Nanobody edits against ribosomal protein mL53

The target is large ribosomal subunit protein mL53, from Eutheria: MAAALARLGLLSVKQIRVQFCPFEKHVESTRTFLQAVSSEKVRSTNLNCSVIADVRHDGSEPCVDVLFGDGHRLLMRGAHLTAQEMLSAFASHIQARSSESEDKPDAGTGTKRR

The starting nanobody, numbered sequentially along its chain, is: QVQLQESGGGLVQPGGSLRLSCAASGSLSNLLAMGWYRQPPGKQREWVATIDTYGRLQYADSVKGRFAISRDNAKNTVYLQMNDLKPEDTAVYYCNAVDIPPDSWGQGTQVTVSS

Backbone model:
Amino acid sequence: MAAALARLGLLSVKQIRVQFCPFEKHVESTRTFLQAVSSEKVRSTNLNCSVIADVRHDGSEPCVDVLFGDGHRLLMRGAHLTAQEMLSAFASHIQARSSESEDKPDAGTGTKRR
Amino acid sequence: QVQLQESGGGLVQPGGSLRLSCAASGSLSNLLAMGWYRQPPGKQREWVATIDTYGRLQYADSVKGRFAISRDNAKNTVYLQMNDLKPEDTAVYYCNAVDIPPDSWGQGTQVTVSS
Repeated sequence: MAAALARLGLLSVKQIRVQFCPFEKHVESTRTFLQAVSSEKVRSTNLNCSVIADVRHDGSEPCVDVLFGDGHRLLMRGAHLTAQEMLSAFASHIQARSSESEDKPDAGTGTKRR
Repeated sequence: QVQLQESGGGLVQPGGSLRLSCAASGSLSNLLAMGWYRQPPGKQREWVATIDTYGRLQYADSVKGRFAISRDNAKNTVYLQMNDLKPEDTAVYYCNAVDIPPDSWGQGTQVTVSS
């Protein structure tokens, strides 16, 4: 999954904040998500993307909060999601933004030829 | 893996001070936070203090103003300075490292506060 993120790249992503209380239940998937987005291959695709590990001790639920460059936010509550589910949702939101900004055969402007 | 070695526990009178140390070794590049938990006799483990990679310090309400957590990055060591100790601070104190791989724990050091 991290390799798929490295291929997509994080250019559309402004900030990823990963929040968890260590030693609470249901935090493993959120911590695995943090591991994937913190890898050097993924981070190198956008050195301006902020990845923040917000370690809490207040009993709050694990959460991933993604801010995209267009202002959209993706909030994932990790208590009931697998790491794969969260990574897939994140990748889909990146792809939607890449597809929207690229020339698509059916919706694009500026295709190679007229 | 991160390995943790605690030291500095002991017996102290009420109002006294101790400094706990926790030396970290191993694969430290993904370390997010280090901190201290304690387990009082017959009670569940409770959080005491944490210092994260951004230098943010967090304390349980029961120790604010009396305990201070600090880090020496050159030695990869975290300290817990415990002042104005009270009998209710009696516990086994555990060092903990929050890491991108699963967490690491020390074996614990006993702190006993009694007359």

Every structure here is a prediction, and every effect on binding is computed from those structures rather than measured.

Q: The first mutant, L57I, edits binder Leu57, a CDR2 residue with no stable contact with the target. Is it predicted to be neutral for binding?

A: No, it is predicted to be detrimental, and the starting design remains the running best. The mutant has no reliably modelled binding position. Contacts do not explain this, though isoleucine branches closer to the backbone and might disturb the neighbouring interface residues.

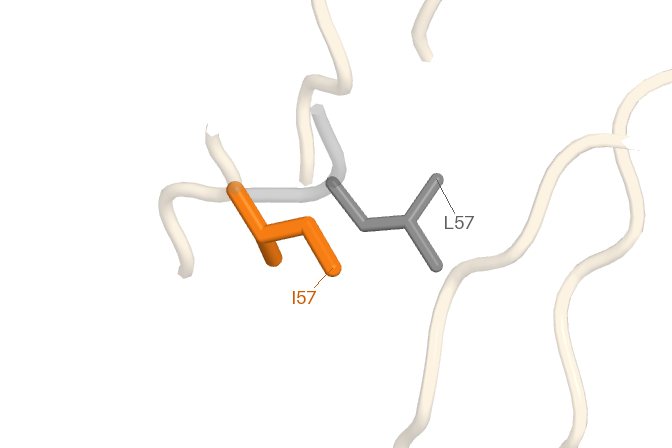
The L57I site, with no target residue near enough to draw; in close-ups the old side chain is gray, the new one orange and target residues blue. Here and below, any dashes link polar atoms that lie close in one sampled model; the discussion ignores those that don't recur across predictions.

Q: Binder Tyr54, also in CDR2, rests against Ile52 on a target strand. Is the binder predicted to be worse after Y54N than the running best?

A: Yes, it is expected to bind worse, and the edit is dropped. Its placement on the target becomes uncertain. Small, polar asparagine probably cannot cover a hydrophobic isoleucine as the ring does.

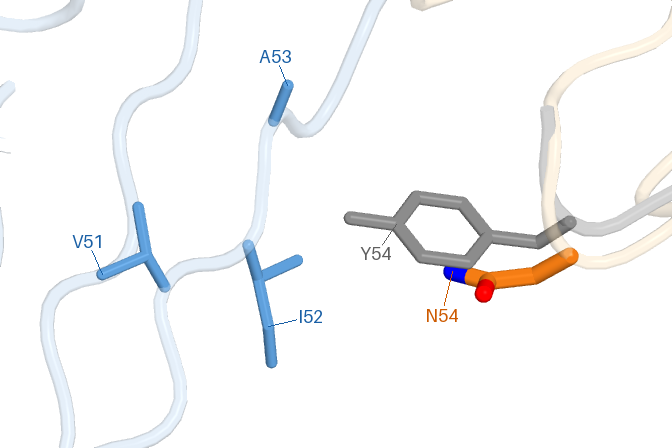
Y54N with target Val51, Ile52 and Ala53.

Q: In CDR1, binder Leu32 packs against target Ala53. Should L32P be considered a predicted downgrade from the running best?

A: No, it is essentially a lateral move in the model, and it is not kept. The binder shifts, putting Pro32 against target Leu34 and Ser38. Binder Trp47 and Thr50 lose their hydrogen bonds to target His57, while binder Tyr54 and Asp99 gain bonds to the backbone of target Val51 and Gln35, respectively. Binder Arg45 also reaches target Phe23. The gains and losses appear to cancel.

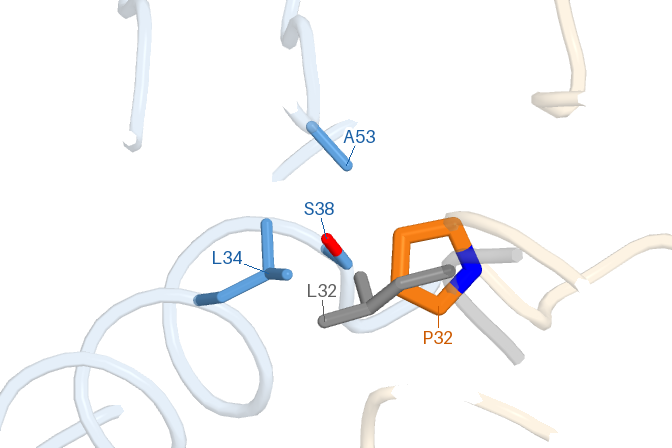
L32P with target Leu34, Ser38 and Ala53, the old binder superimposed on the new pose.

Q: Binder Arg56, in CDR2, forms a salt bridge with target Asp54 and hydrogen-bonds to the backbone of target Val55. Is R56T a predicted gain, loss or neutral change?

A: A predicted loss, so arginine stays. No dependable complex emerges. Threonine is short and uncharged, and likely can neither pair with the aspartate nor reach the strand's backbone.

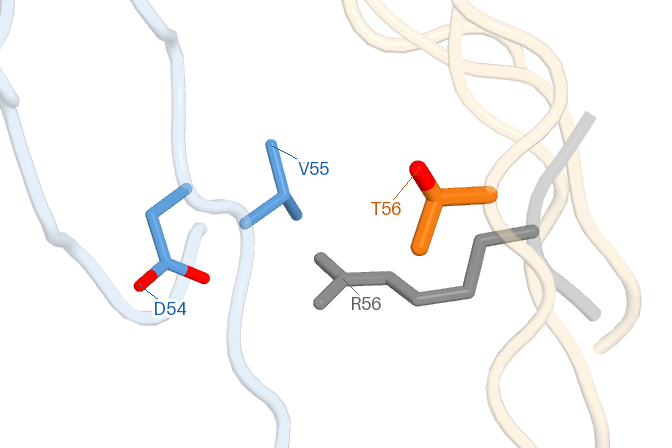
R56T with target Asp54 and Val55.

Q: In CDR3, binder Asp103 lies against target Phe23 and forms a salt bridge with Arg31 on a target helix. Is D103Q neutral as far as predicted binding goes?

A: No, it is computed to be detrimental and is set aside. The model cannot place this mutant with confidence. Glutamine removes the charge and lengthens the side chain, and either could matter.

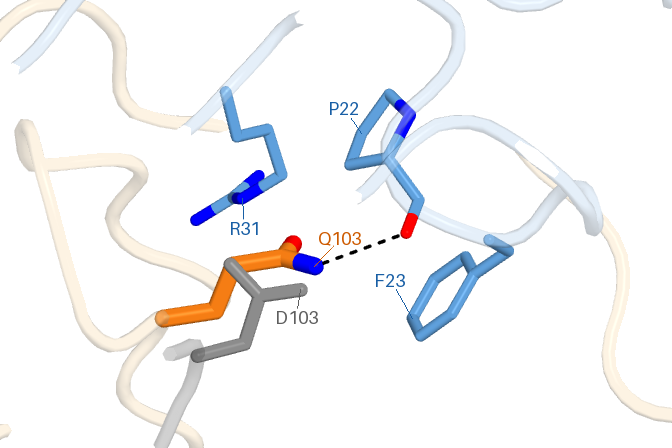
D103Q with target Pro22, Phe23 and Arg31.

Q: Binder Pro101, in CDR3, makes no lasting contact with the target. Is the binder expected to be worse after P101Y?

A: No, it is predicted to bind far better, and this mutant becomes the running best. Tyr101 packs against target Gln35, and the backbone of binder Ile100 gains a hydrogen bond to that same residue. The ring probably gives the helix a broad surface to lean on, while removing proline may let the loop settle closer.

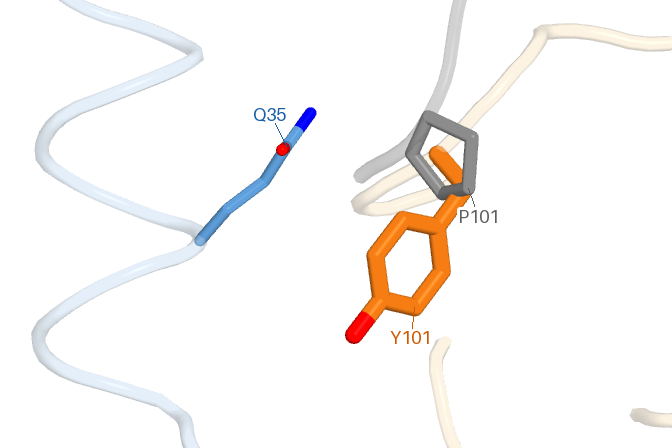
P101Y with target Gln35.

Q: In the running best, binder Tyr54 packs on target Ile52 and also hydrogen-bonds to the backbone of target Ala53. Would Y54T count as a predicted downgrade?

A: Yes, the model makes it a downgrade, and it is discarded. Thr54 holds no consistent contact with the target. It offers a hydroxyl and a methyl group, but apparently too little reach.

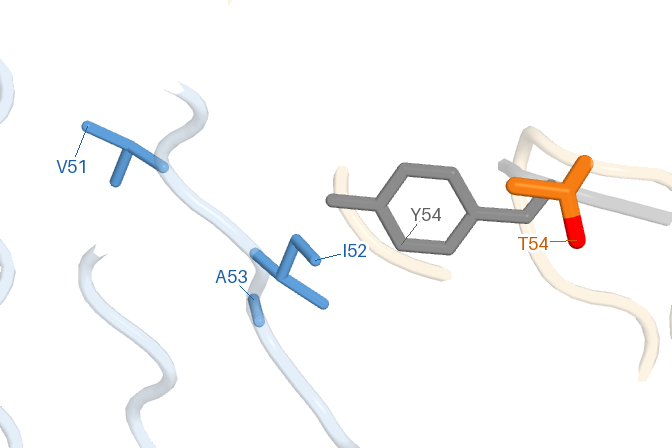
Y54T with target Val51, Ile52 and Ala53.

Q: Y54M replaces the same binder tyrosine, which contacts target Ile52 and Ala53, with a long hydrophobic chain. Is the prediction gain, loss or neutral?

A: Loss is predicted, and Tyr54 stays. Methionine also fails to stay in touch with the target. Hydrophobicity alone seems insufficient, which suggests that tyrosine's flat, rigid shape matters.

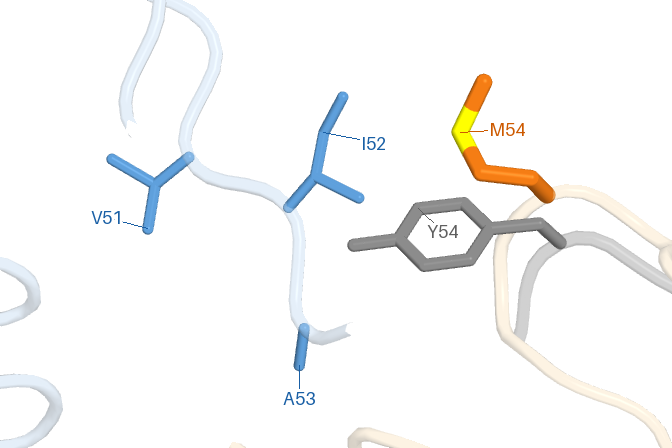
Y54M with target Val51, Ile52 and Ala53.

Q: Binder Pro102, in CDR3, has no persistent target contact. Is P102G expected to be a neutral change?

A: No, it is predicted to be greatly beneficial, making P101Y+P102G the running best. Gly102 only grazes target Arg31, too little to explain the gain. Glycine allows backbone angles that proline forbids, so it may help the adjacent Tyr101 and Asp103 of the binder sit comfortably.

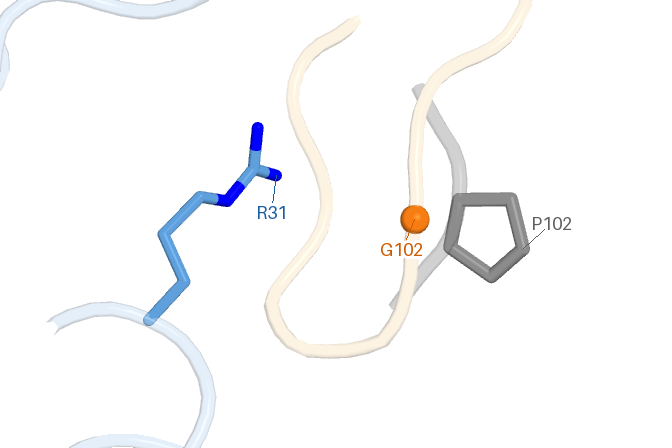
P102G with target Arg31.

Q: Binder Val98, in CDR3, nestles against target Phe20 and Pro22. Is V98Y predicted to give a worse binder than the running best?

A: Yes, it is expected to bind far worse, and valine is retained. The mutant finds no convincing position on the target. A tyrosine ring is probably too bulky for a hydrophobic spot that valine already fills.

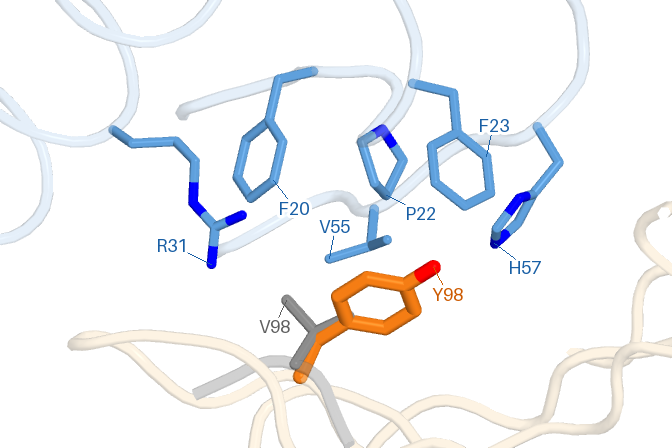
V98Y with target Phe20, Pro22, Phe23, Arg31, Val55 and His57.

Q: L32P is now applied to P101Y+P102G, where binder Leu32 touches target Ala53 and Val55. Should it be considered a predicted downgrade?

A: Yes, a large predicted downgrade, and it is dropped. Pro32 keeps Ala53 but loses Val55. Binder Tyr54 loses its bond to target Ala53, binder Asn96 leaves target Phe23, and binder Val98 leaves target Pro22, although binder Tyr37 gains a hydrogen bond to target His57. Earlier, a shifted pose seemed to compensate for proline's shorter reach and stiff backbone. The same edit can fare differently once the rest of the binder changes.

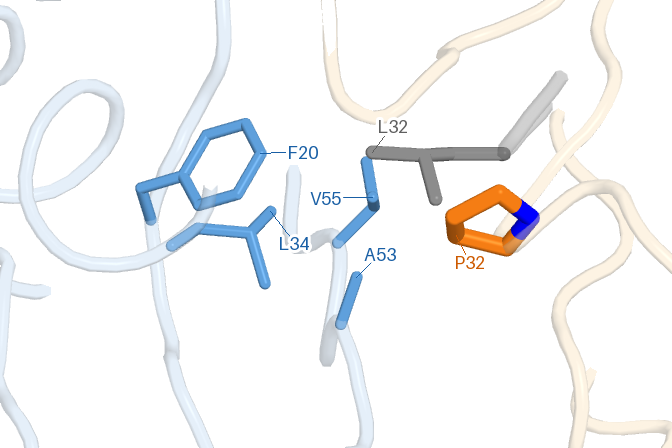
L32P with target Phe20, Leu34, Ala53 and Val55.

Q: Binder Asp103 still packs on target Phe23 and pairs with target Arg31. How would you label D103V for predicted binding: gain, loss or neutral?

A: A large predicted loss, so it is not adopted. Val103 keeps the Phe23 packing but cannot form the salt bridge. Binder Trp47 also loses its hydrogen bond to target His57, and binder Asn96 comes off Phe23. As with glutamine, the missing negative charge is a likely cause.

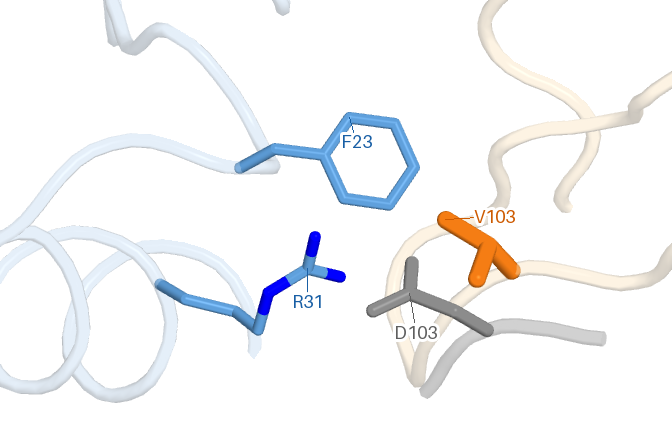
D103V with target Phe23 and Arg31.

Q: Binder Asn96, at the base of CDR3, sits against target Phe23. Is N96M computed to be neutral?

A: Yes, it is about neutral in the prediction, and the running best is unchanged. Met96 only brushes target Phe23 and His57. The position seems to tolerate a longer, greasier side chain without profiting from it.

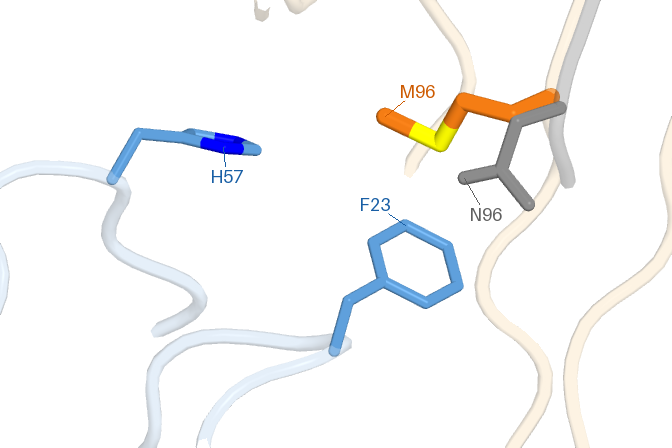
N96M with target Phe23 and His57.

Q: Y54S puts serine in place of binder Tyr54, the partner of target Ile52 and Ala53. Is the resulting binder predicted to be worse?

A: Yes, weaker binding is predicted, and the edit is left behind. Ser54 has no regular contact with the target. Together with asparagine, threonine and methionine, it suggests that this strand is best met by the ring.

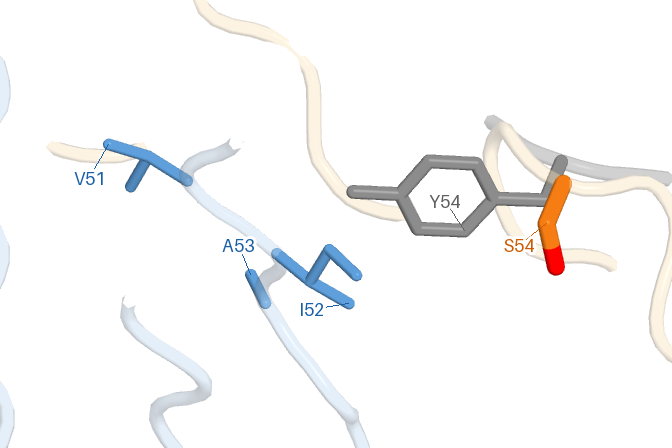
Y54S with target Val51, Ile52 and Ala53.

Q: Binder Gln58, in CDR2, hydrogen-bonds to the backbone of target Val55. Does the model make Q58H a downgrade from the running best?

A: Yes, it is a predicted downgrade, so glutamine stays. His58 does not maintain contact, and binder Trp47 loses its hydrogen bond to target His57. Histidine can form hydrogen bonds, but its stiff ring probably cannot reach where the flexible amide does.

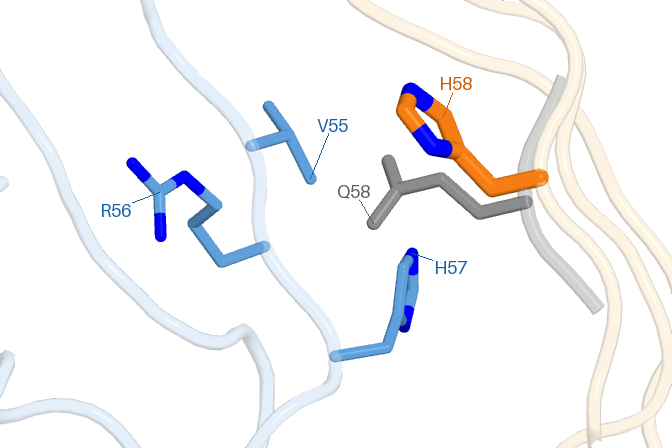
Q58H with target Val55, Arg56 and His57.

Q: Binder Ile100, in CDR3, packs against target Gln35 and Ser38 and bonds to Gln35 through its backbone. Is I100F a gain, a loss or neutral in the prediction?

A: A large predicted loss, and it is not carried forward. Phe100 keeps the backbone bond and Ser38 but trades packing on Gln35 for target Leu34. New hydrogen bonds even join binder Tyr37 to target His57 and the binder's Gly102 backbone to target Arg31. These contacts do not account for the drop, though the ring may fit the helix less well than isoleucine.

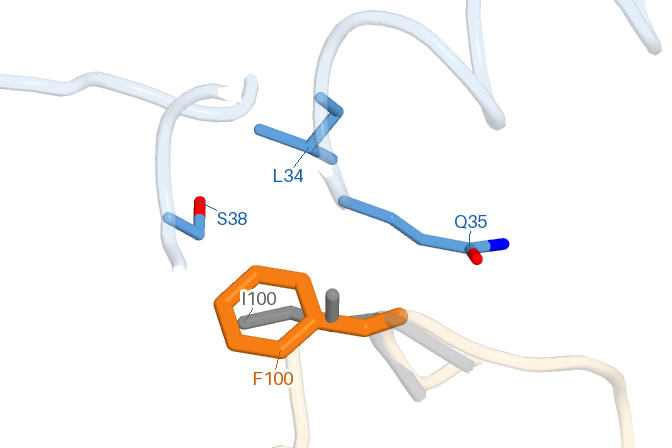
I100F with target Leu34, Gln35 and Ser38.

Q: V98D edits binder Val98, which lies against target Phe20 and Pro22. Is this neutral for predicted binding?

A: No, it is predicted to be severely detrimental and is rejected. The binder can no longer be placed reliably. Aspartate is close to valine in size, so the likely cost here is burying a charge against nonpolar side chains.

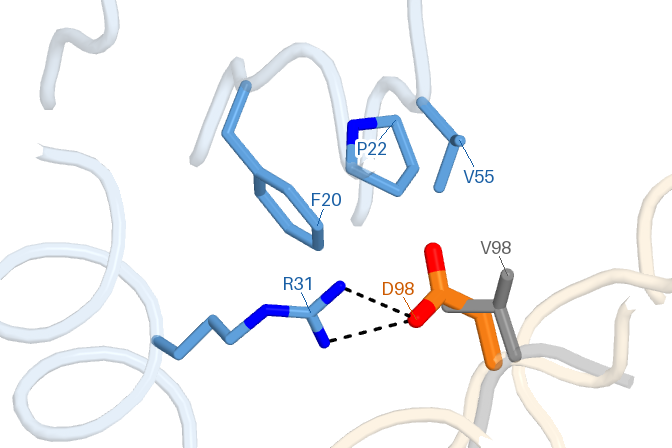
V98D with target Phe20, Pro22, Arg31 and Val55.

Q: D103E lengthens binder Asp103, the partner of target Phe23 and Arg31, by one carbon. Is the binder expected to be worse than the running best?

A: Yes, it is predicted to bind far worse, and aspartate stays. Glu103 keeps the salt bridge but loses Phe23, and binder Ile100 leaves target Ser38. New contacts from binder Leu32 to target Phe20 and binder Tyr37 to target His57 do not make up for it. Charge alone seems insufficient, since aspartate's length lets it meet both partners.

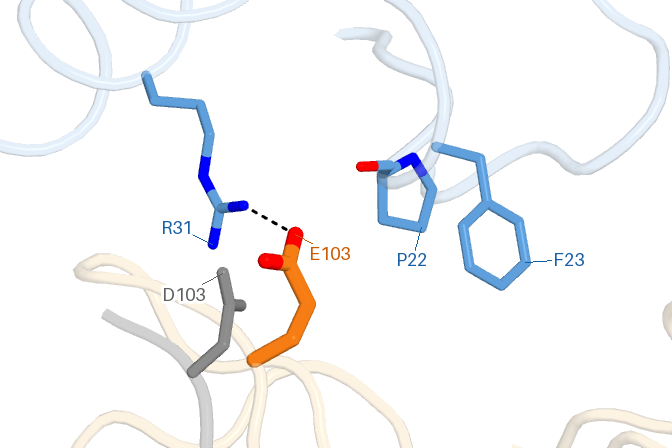
D103E with target Pro22, Phe23 and Arg31.

The overall best is P101Y+P102G, which has a confidently modelled interface and is predicted to bind far better than the starting design: QVQLQESGGGLVQPGGSLRLSCAASGSLSNLLAMGWYRQPPGKQREWVATIDTYGRLQYADSVKGRFAISRDNAKNTVYLQMNDLKPEDTAVYYCNAVDIYGDSWGQGTQVTVSS

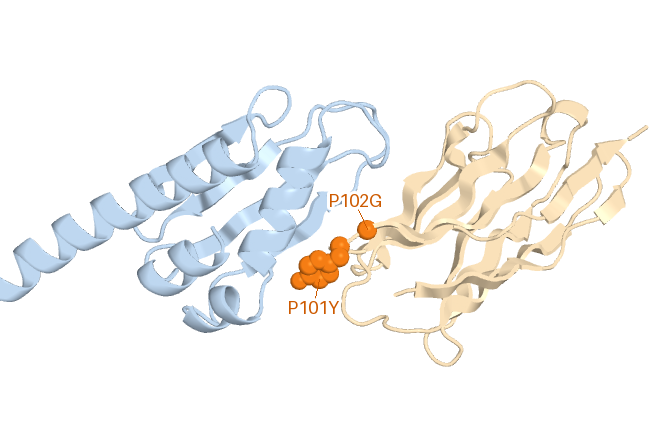
The final complex, with the target pale blue, the binder pale orange and side chains that differ from the start as orange spheres.

Against mL53, the predictions favor a CDR3 with a small hydrophobic Val98 on target Phe20 and Pro22, an aliphatic Ile100 and aromatic Tyr101 along the helix at target Gln35, a flexible Gly102, and a short acidic Asp103 between target Arg31 and Phe23. Along the target strand from Ile52 to Val55, they favor the binder's hydrophobic Leu32, aromatic Tyr54, long positive Arg56 and hydrogen-bonding Gln58. Binder Trp47 and Thr50 hold target His57, and binder Tyr37 and Trp105 cover target Phe23, though none of these was edited.

The predictions disfavor prolines at binder positions 101 and 102, and at 32 once CDR3 is improved. They also disfavor bulk or negative charge at 98, phenylalanine at 100, and every replacement tried at 54, 56, 57, 58 and 103. Position 96 tolerates methionine with no predicted benefit.